Minibinder design against a stress-response A/B barrel domain-containing protein

An arginine projecting from a target helix was the most distinctive residue of this site, offering both a charged tip for salt bridges and a hydrocarbon stem for packing. The target was a stress-response A/B barrel domain-containing protein, and the binder was an 82-residue helical minibinder. All structures and outcomes described here were computed, and none came from a measurement.

Target sequence: MSGPIRHIVMWRLRGETPDERAAARSKVKTLFEGLRGRIDGLTHIEVGVDVSDVDYACDVVLFSEFTDHAALAAYATHPEHLRVREALGDLRIGRFQVDYPIKETGA

Starting binder: MEEVLRYLERVIREVREGRLSIEEIREHLRRMERWLEERREEEKARDALALVSLILRIGSSSIKSIKYDLEEFRHDLRAMIS

Structure prediction before any mutation:
Amino acid sequence: MSGPIRHIVMWRLRGETPDERAAARSKVKTLFEGLRGRIDGLTHIEVGVDVSDVDYACDVVLFSEFTDHAALAAYATHPEHLRVREALGDLRIGRFQVDYPIKETGA
Amino acid sequence: MEEVLRYLERVIREVREGRLSIEEIREHLRRMERWLEERREEEKARDALALVSLILRIGSSSIKSIKYDLEEFRHDLRAMIS
């Protein structure tokens, strides 16, 4: 597969108290958005933090875009990304994900 | 690399079914690590080795966290193969 890919991941994070959850959410946002401009083929990255606070919500969403599937595959083992994973440790306890090709919308 | 992916998918299935302790899951990860280390001359094996070694270094202590680690590893292996 070639062509731009959108990579969207939602996480549930470890944290027993509201302060721990807020710190976890902020840490994920800071670390992943810090990858901006540091990984070839990563063309867009942002982390949204949930404001709904419903018991079925995830804590954060990673919204990222890559030039092609090969760039997304290379991202997995990129040293900067591995540093983020190591810094996060076992903070992430649930993952939901969609990868899909970026296309012109019907609009 | 398909061999490691198939092995990992079996481990994930057993974790989801509640059949493995954290120690057993770590032993499966160490087995995959040894297999990949024997193949370090191959680029994809080096990449997969970096991932499994990271999971072992993180040392997740709950089933939820280690299940997350395994599912992330599966995602990455699938991306490498396709």

The binder met the target through helix 3, helix 4 and the loop between them. The arginine, target R85, contacted binder L54, E72 and D76. A script made each candidate by changing the best design so far, called the reference, and the two were then compared. All changes were in the binder.

1. R57->E + E72->D altered two charged positions. R57 had formed a salt bridge with target E86, and E72 had bridged to target R85, R92 and R95. The candidate ranked worse than the starting design, and its pose was uncertain. Glutamate at 57 would face a like charge, and the shorter aspartate might not reach the arginines, so either change could have been responsible.

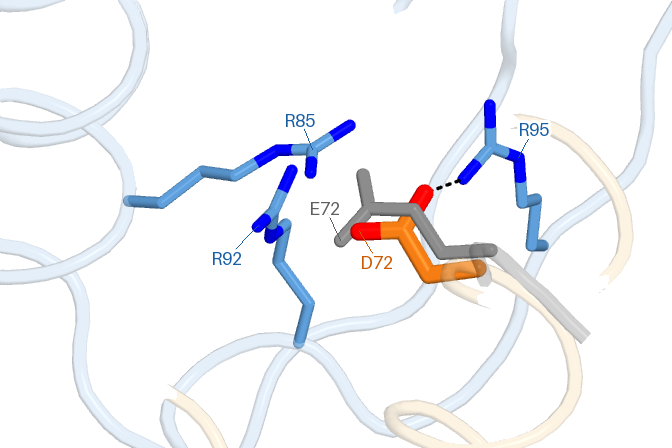
E72->D beside target R85, R92 and R95, with the old side chain gray, the new one orange and target residues blue. Throughout, dashed lines are the polar contacts of just the one model drawn; the text goes by what most predictions agree on, which may be fewer bonds.

2. L54->K + S62->T + H75->F spanned the interface. L54 had rested against target R85 and E86, while S62 and H75 had hydrogen-bonded to target R14 and Q97, respectively. A large predicted loss followed, with no reliable placement of the binder. Lysine may have been repelled by target R85, and phenylalanine could not have kept the histidine's hydrogen bond.

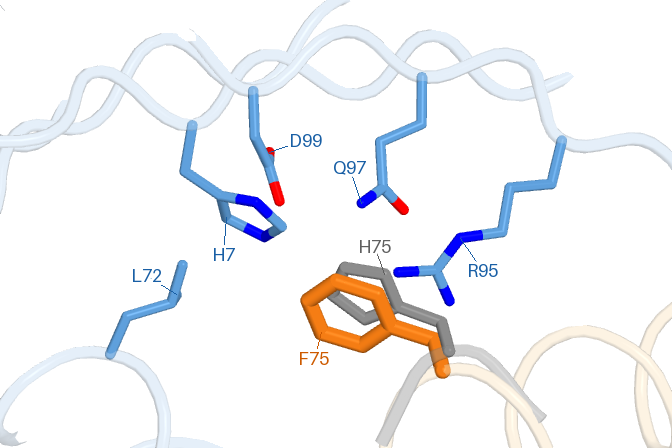
H75->F with target L72, R95, Q97 and D99.

3. S61->A + K64->N + D76->I replaced two residues that had grazed target D90 and I93, and an aspartate that had lain against target A76 and paired with R85. This combination ranked worse. No trustworthy complex emerged, but the salt bridge from D76 was the most substantial contact given up, making it the likeliest cost.

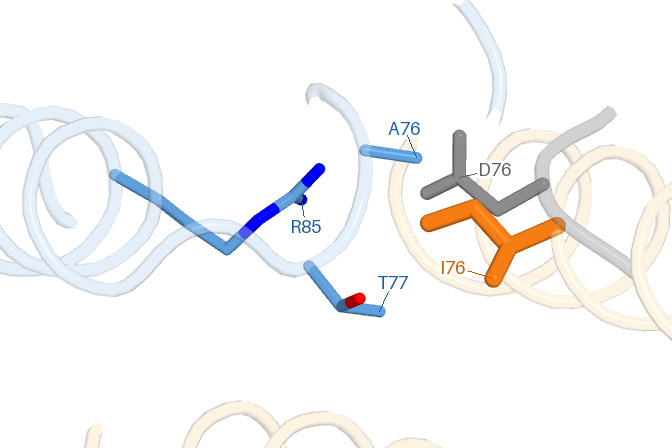
D76->I near target A76, T77 and R85.

4. A50->M + I58->M + E72->K changed a light contact with target L82, packing against target G89 and D90, and the glutamate among the target arginines. The result was a predicted loss, and the new contacts could not be assigned. A lysine facing target R85, R92 and R95 probably turned attraction into repulsion, although the methionines may also have mattered.

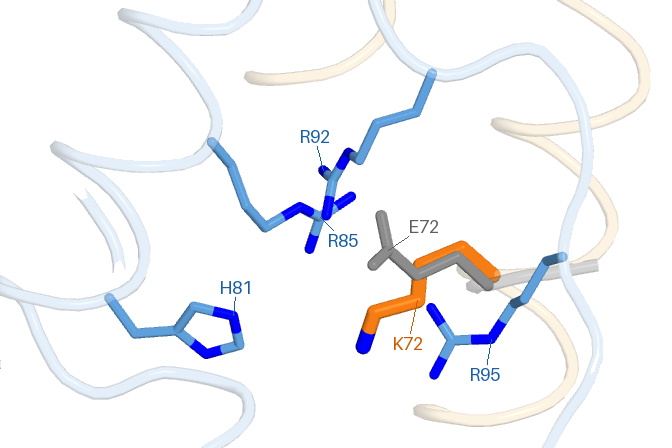
E72->K among target H81, R85, R92 and R95.

5. K64->F + Y68->L lay on helix 4. K64 had brushed target I93, while Y68 had hydrogen-bonded to target W11 and R92 and packed against them, G94 and R95. The ranking was essentially unchanged, so the reference stayed. F64 packed against target I93, whereas L68 kept only R95. Better packing at 64 may have offset the lost tyrosine contacts.

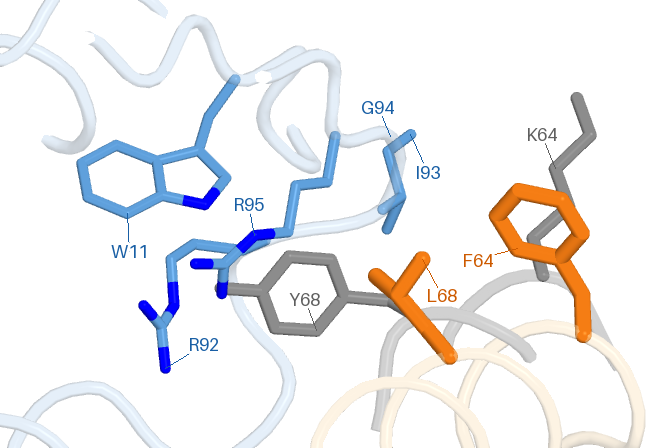
K64->F + Y68->L against target W11, R92, I93, G94 and R95.

6. D47->A + H75->L + D76->L made three polar positions nonpolar. D47 had touched target T77, H75 had hydrogen-bonded to target Q97, and D76 had paired with target R85. The candidate ranked worse and had no dependable pose. Leucine can supply neither a side-chain hydrogen bond nor a salt bridge, which plausibly explained the decline.

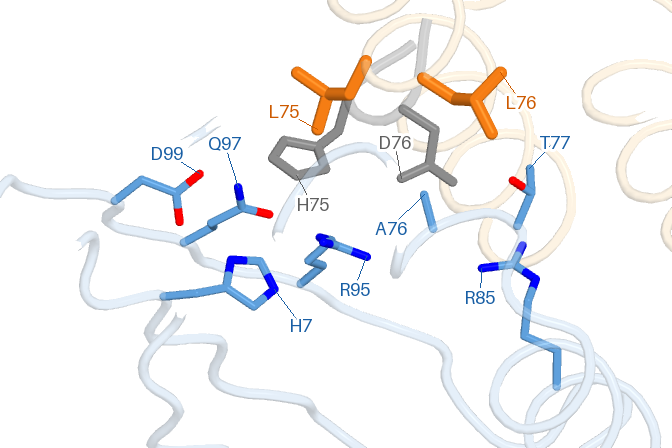
H75->L + D76->L with target A76, T77, R85 and Q97.

7. L51->S + H75->T shortened the side chains that had met target T77 and Q97, respectively. The predicted loss was large, and the binder could not be placed with confidence. Serine probably gave up nonpolar packing along helix 3, and threonine may have been too short to reach target Q97.

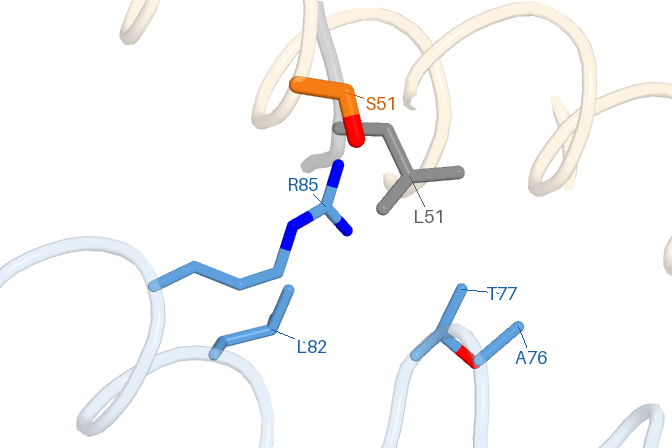
L51->S near target A76, T77, L82 and R85.

8. I58->E + H75->L replaced the isoleucine lying against target G89 and D90 and the histidine bonded to target Q97. This pair ranked far worse. With the pose unresolved, the explanation rested on chemistry: a new acid would sit near target D90, while the hydrogen bond at 75 would be lost.

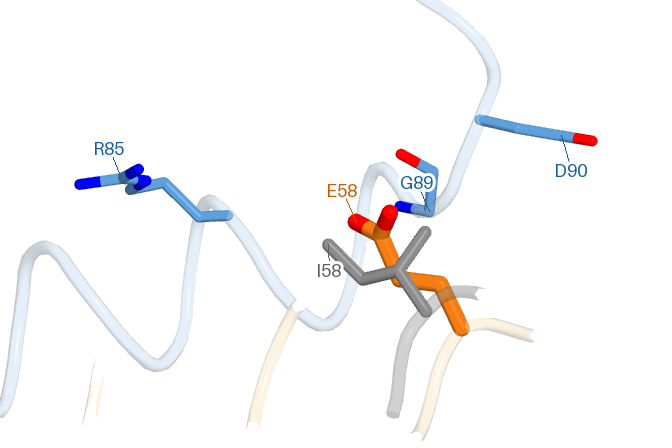
I58->E beside target R85, G89 and D90.

9. L54->F + D76->P changed two neighbours of target R85, one that had packed against it and one that had paired with its charge. A large predicted loss resulted, without a credible bound arrangement. Proline removed the acid and probably distorted helix 4, since it lacks a backbone amide hydrogen. Phenylalanine may also have been too bulky at 54.

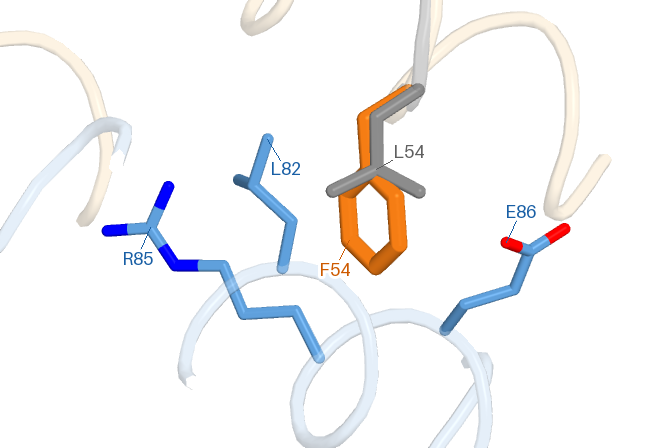
L54->F, laid onto the earlier design's pose, with target L82, R85 and E86.

10. L54->P + Y68->L replaced the leucine against target R85 and E86 and the tyrosine bonded to target W11 and R92. It ranked worse, and its contacts were uncertain. Leucine at 68 had been tolerated in candidate 5, which pointed toward proline disturbing helix 3, but here F64 was not present to compensate.

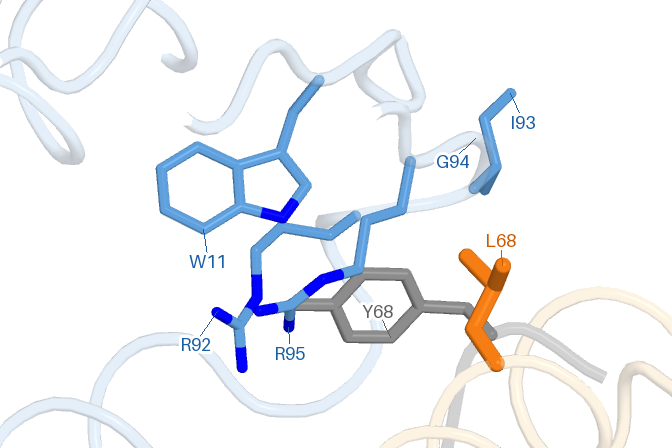
Y68->L with target W11, R92, I93, G94 and R95.

11. I58->N + Y68->W altered the packing against target G89 and D90 and the ring beside target W11 and R92. The outcome was a predicted loss, with no well-defined pose. Asparagine offered less nonpolar surface than isoleucine, and the larger tryptophan may have been unable to reproduce the tyrosine's hydrogen bonds.

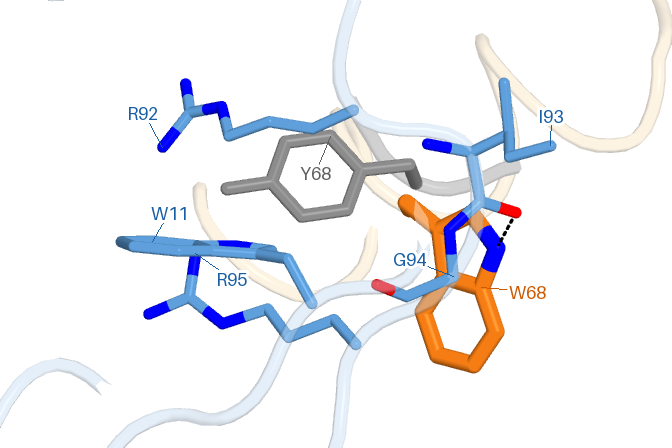
Y68->W facing target W11, R92, I93, G94 and R95.

12. D69->Q + M80->Y changed two helix 4 residues: D69 had made no consistent target contact, and M80 had only skimmed target T77. The candidate ranked far better and became the reference. Q69 lightly touched target G89 and D90, while Y80 packed against target H69, L72, A73 and A76 and hydrogen-bonded to Q97 and D99. The tyrosine probably contributed most, its ring covering a largely nonpolar helix face and its hydroxyl reaching the strand, although neither change was tested alone.

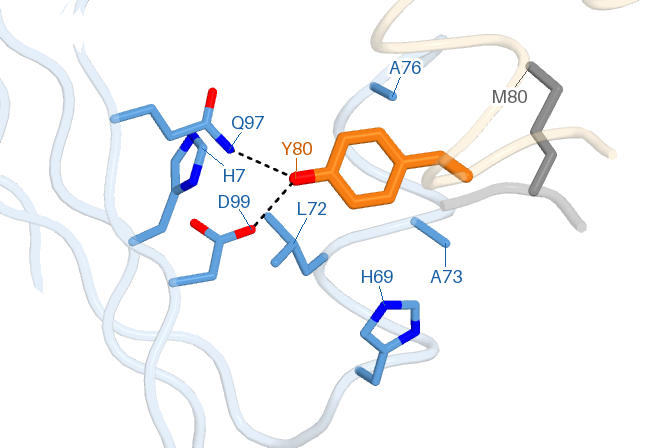
M80->Y with target H69, L72, A73, A76, Q97 and D99.

13. S60->K + Y80->M replaced a loop serine that had grazed target D90 and the tyrosine spanning the target helix and strand. Against the new reference, this was a large predicted loss. K60 still only grazed D90, and M80 returned to a faint contact with target T77. Since Q69 remained, the result suggested that the earlier gain depended on Y80.

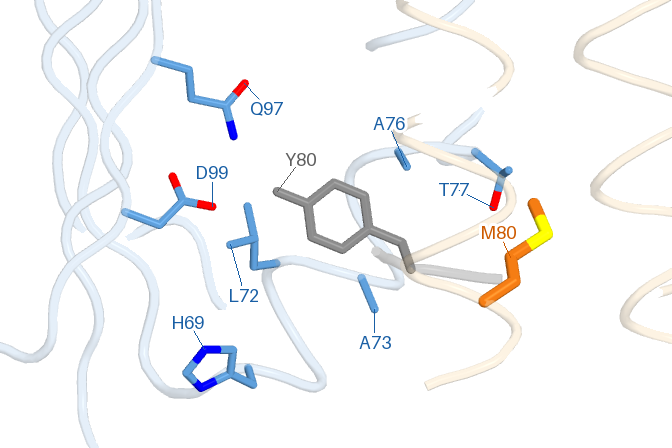
Y80->M near target H69, L72, A73, A76 and T77.

14. D47->N + Y80->M neutralized the aspartate against target T77 and replaced the ring lying across target H69, L72, A73 and A76. The candidate ranked worse. N47 kept its packing, but M80 made only a glancing contact with T77, again implicating the missing tyrosine. The contacts did not explain why the loss was smaller than in candidate 13.

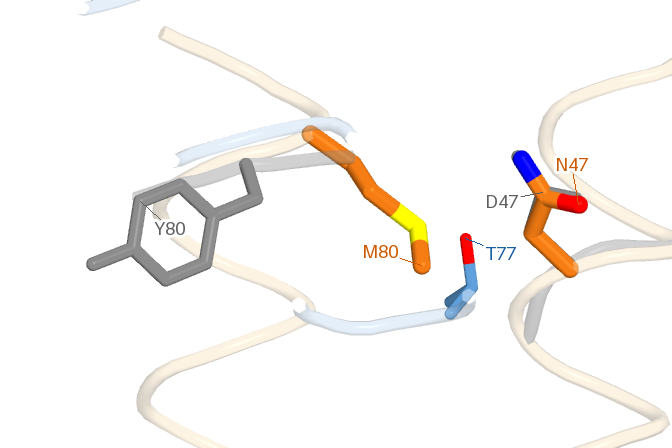
D47->N + Y80->M beside target T77, with the old binder laid onto the new pose.

15. A50->G + Q69->E affected marginal contacts, A50 with target L82 and Q69 with target G89 and D90. A predicted loss followed. G50 had no lasting contact and E69 kept the same light ones, while binder R57 gained packing against target E86. Glycine may have loosened helix 3, and an acid at 69 may have been unfavorable near target D90.

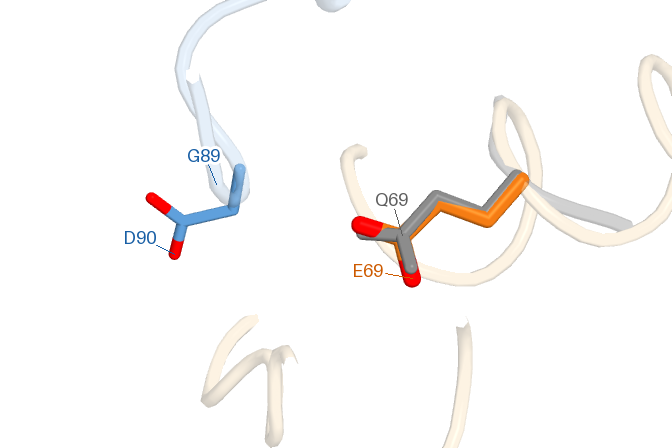
Q69->E next to target G89 and D90.

16. L54->V + S61->K changed a leucine that in the reference lay against target L82, R85 and E86, and a loop serine that had brushed target D90. This gave a predicted gain, and both changes were carried forward. V54 kept the same partners, K61 made a backbone hydrogen bond to D90, and binder R57 and I58 gained packing against target E86. The smaller valine may have let helix 3 settle closer, though the loop change could equally have helped. No salt bridge from the lysine appeared.

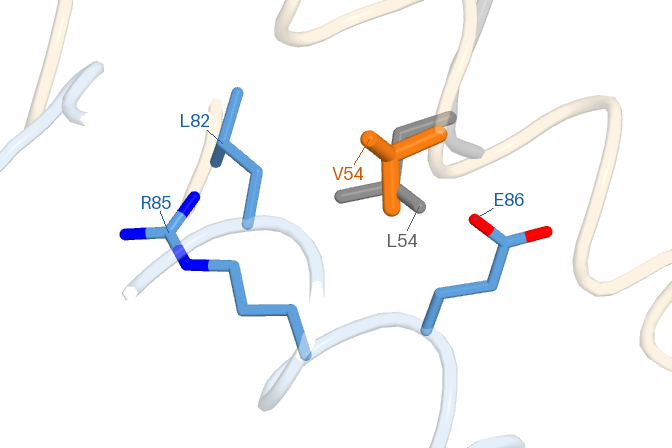
L54->V against target L82, R85 and E86.

17. D47->N + A79->L replaced the aspartate against target T77 and an alanine just within reach of target H69. The candidate ranked about level with the reference, which was retained. N47 still met T77, L79 had no persistent target contact, and binder I81 gained packing against T77. The charge at 47 therefore seemed dispensable.

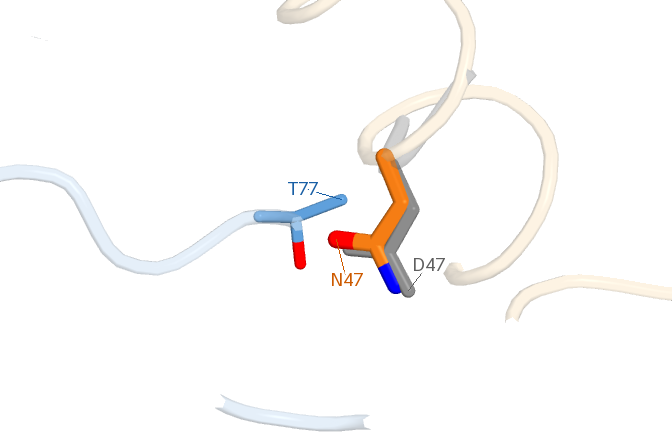
D47->N beside target T77.

18. M32->I + D47->L + A79->R combined a helix 2 position lacking any regular target contact with those that had packed against target T77 and grazed target H69. It ranked better and became the reference. I32 stayed off the interface, L47 lay against T77, and R79 only brushed H69. Binder L51 and I81 gained packing against target L82 and T77, respectively, while hydrogen bonds from H75 to target Q97 and from Y80 to target D99 disappeared. Added nonpolar packing may have outweighed those bonds, but no single change could be credited.

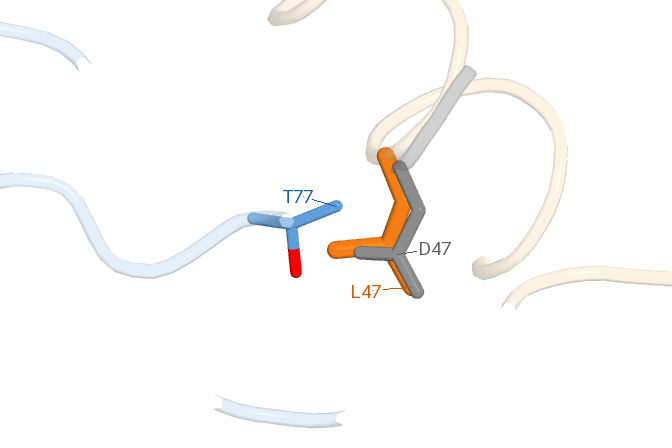
D47->L beside target T77.

19. Y68->D + Y80->K put charges in place of both interface tyrosines. Y68 had hydrogen-bonded to target W11, R92 and R95 and also covered I93 and G94, while Y80 had covered target H69, L72, A73 and A76. The candidate ranked far worse, and the pose shifted. D68 formed salt bridges with target R92 and R95, K80 hydrogen-bonded to the backbone of target A73, and binder L51 and I81 lost their recently gained packing. The new polar contacts apparently could not replace the broad surfaces of the rings.

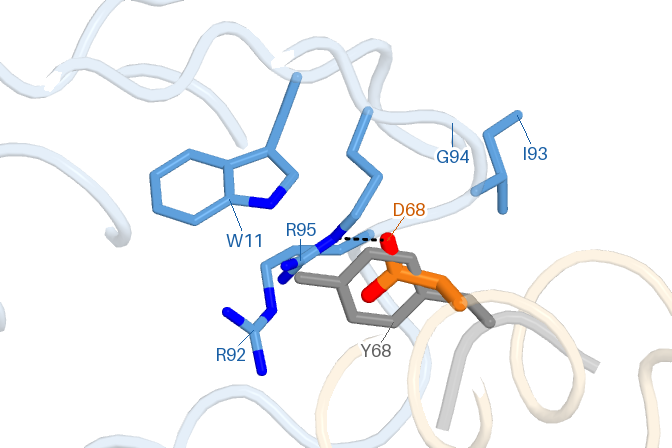
Y68->D with target W11, R92, I93, G94 and R95.

The best design overall was candidate 18, which ranked far better than the start and had a confidently predicted interface. It carried M32->I + D47->L + L54->V + S61->K + D69->Q + A79->R + M80->Y.

Final binder: MEEVLRYLERVIREVREGRLSIEEIREHLRRIERWLEERREEEKARLALALVSVILRIGSKSIKSIKYQLEEFRHDLRRYIS

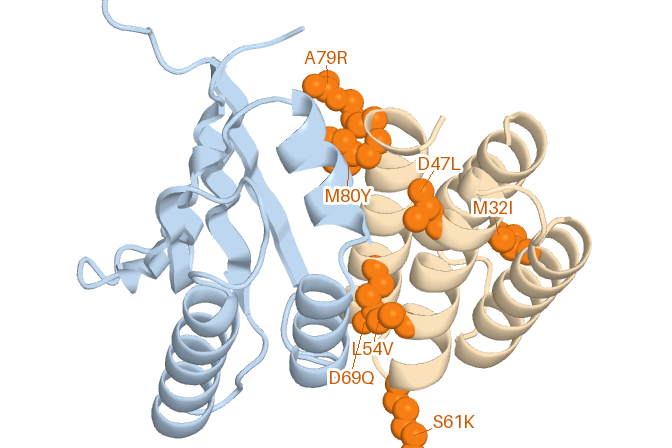
The whole final complex, with the target pale blue, the binder pale orange and side chains that differ from the start as orange spheres.

The predictions favored a binder with acids facing target R85 and aromatic packing on either side. The best-supported feature was tyrosine at binder position 80, lying across target H69, L72, A73 and A76. Binder Y68 covered target W11 and the stretch from R92 to R95, and its replacement was tolerated only as leucine accompanied by F64. Between the rings, binder E72 paired with target R85, R92 and R95, and binder D76 with R85. Every candidate that changed either acid ranked worse, though always alongside other changes.

On helix 3, the predictions favored aliphatic side chains of moderate size: leucines at 47 and 51 against target T77, valine at 54 against target L82, R85 and E86, and isoleucine at 58 against target E86 and G89. Binder R57 supplied a positive partner for E86, and binder residues 60, 61 and 65 hydrogen-bonded to target D90. The predictions disfavored combinations that put lysine beside target R85, acids near target E86 or D90, or proline or glycine in the contacting helices. Those replacing binder H75 also fared poorly, although its hydrogen bond was absent from the final design.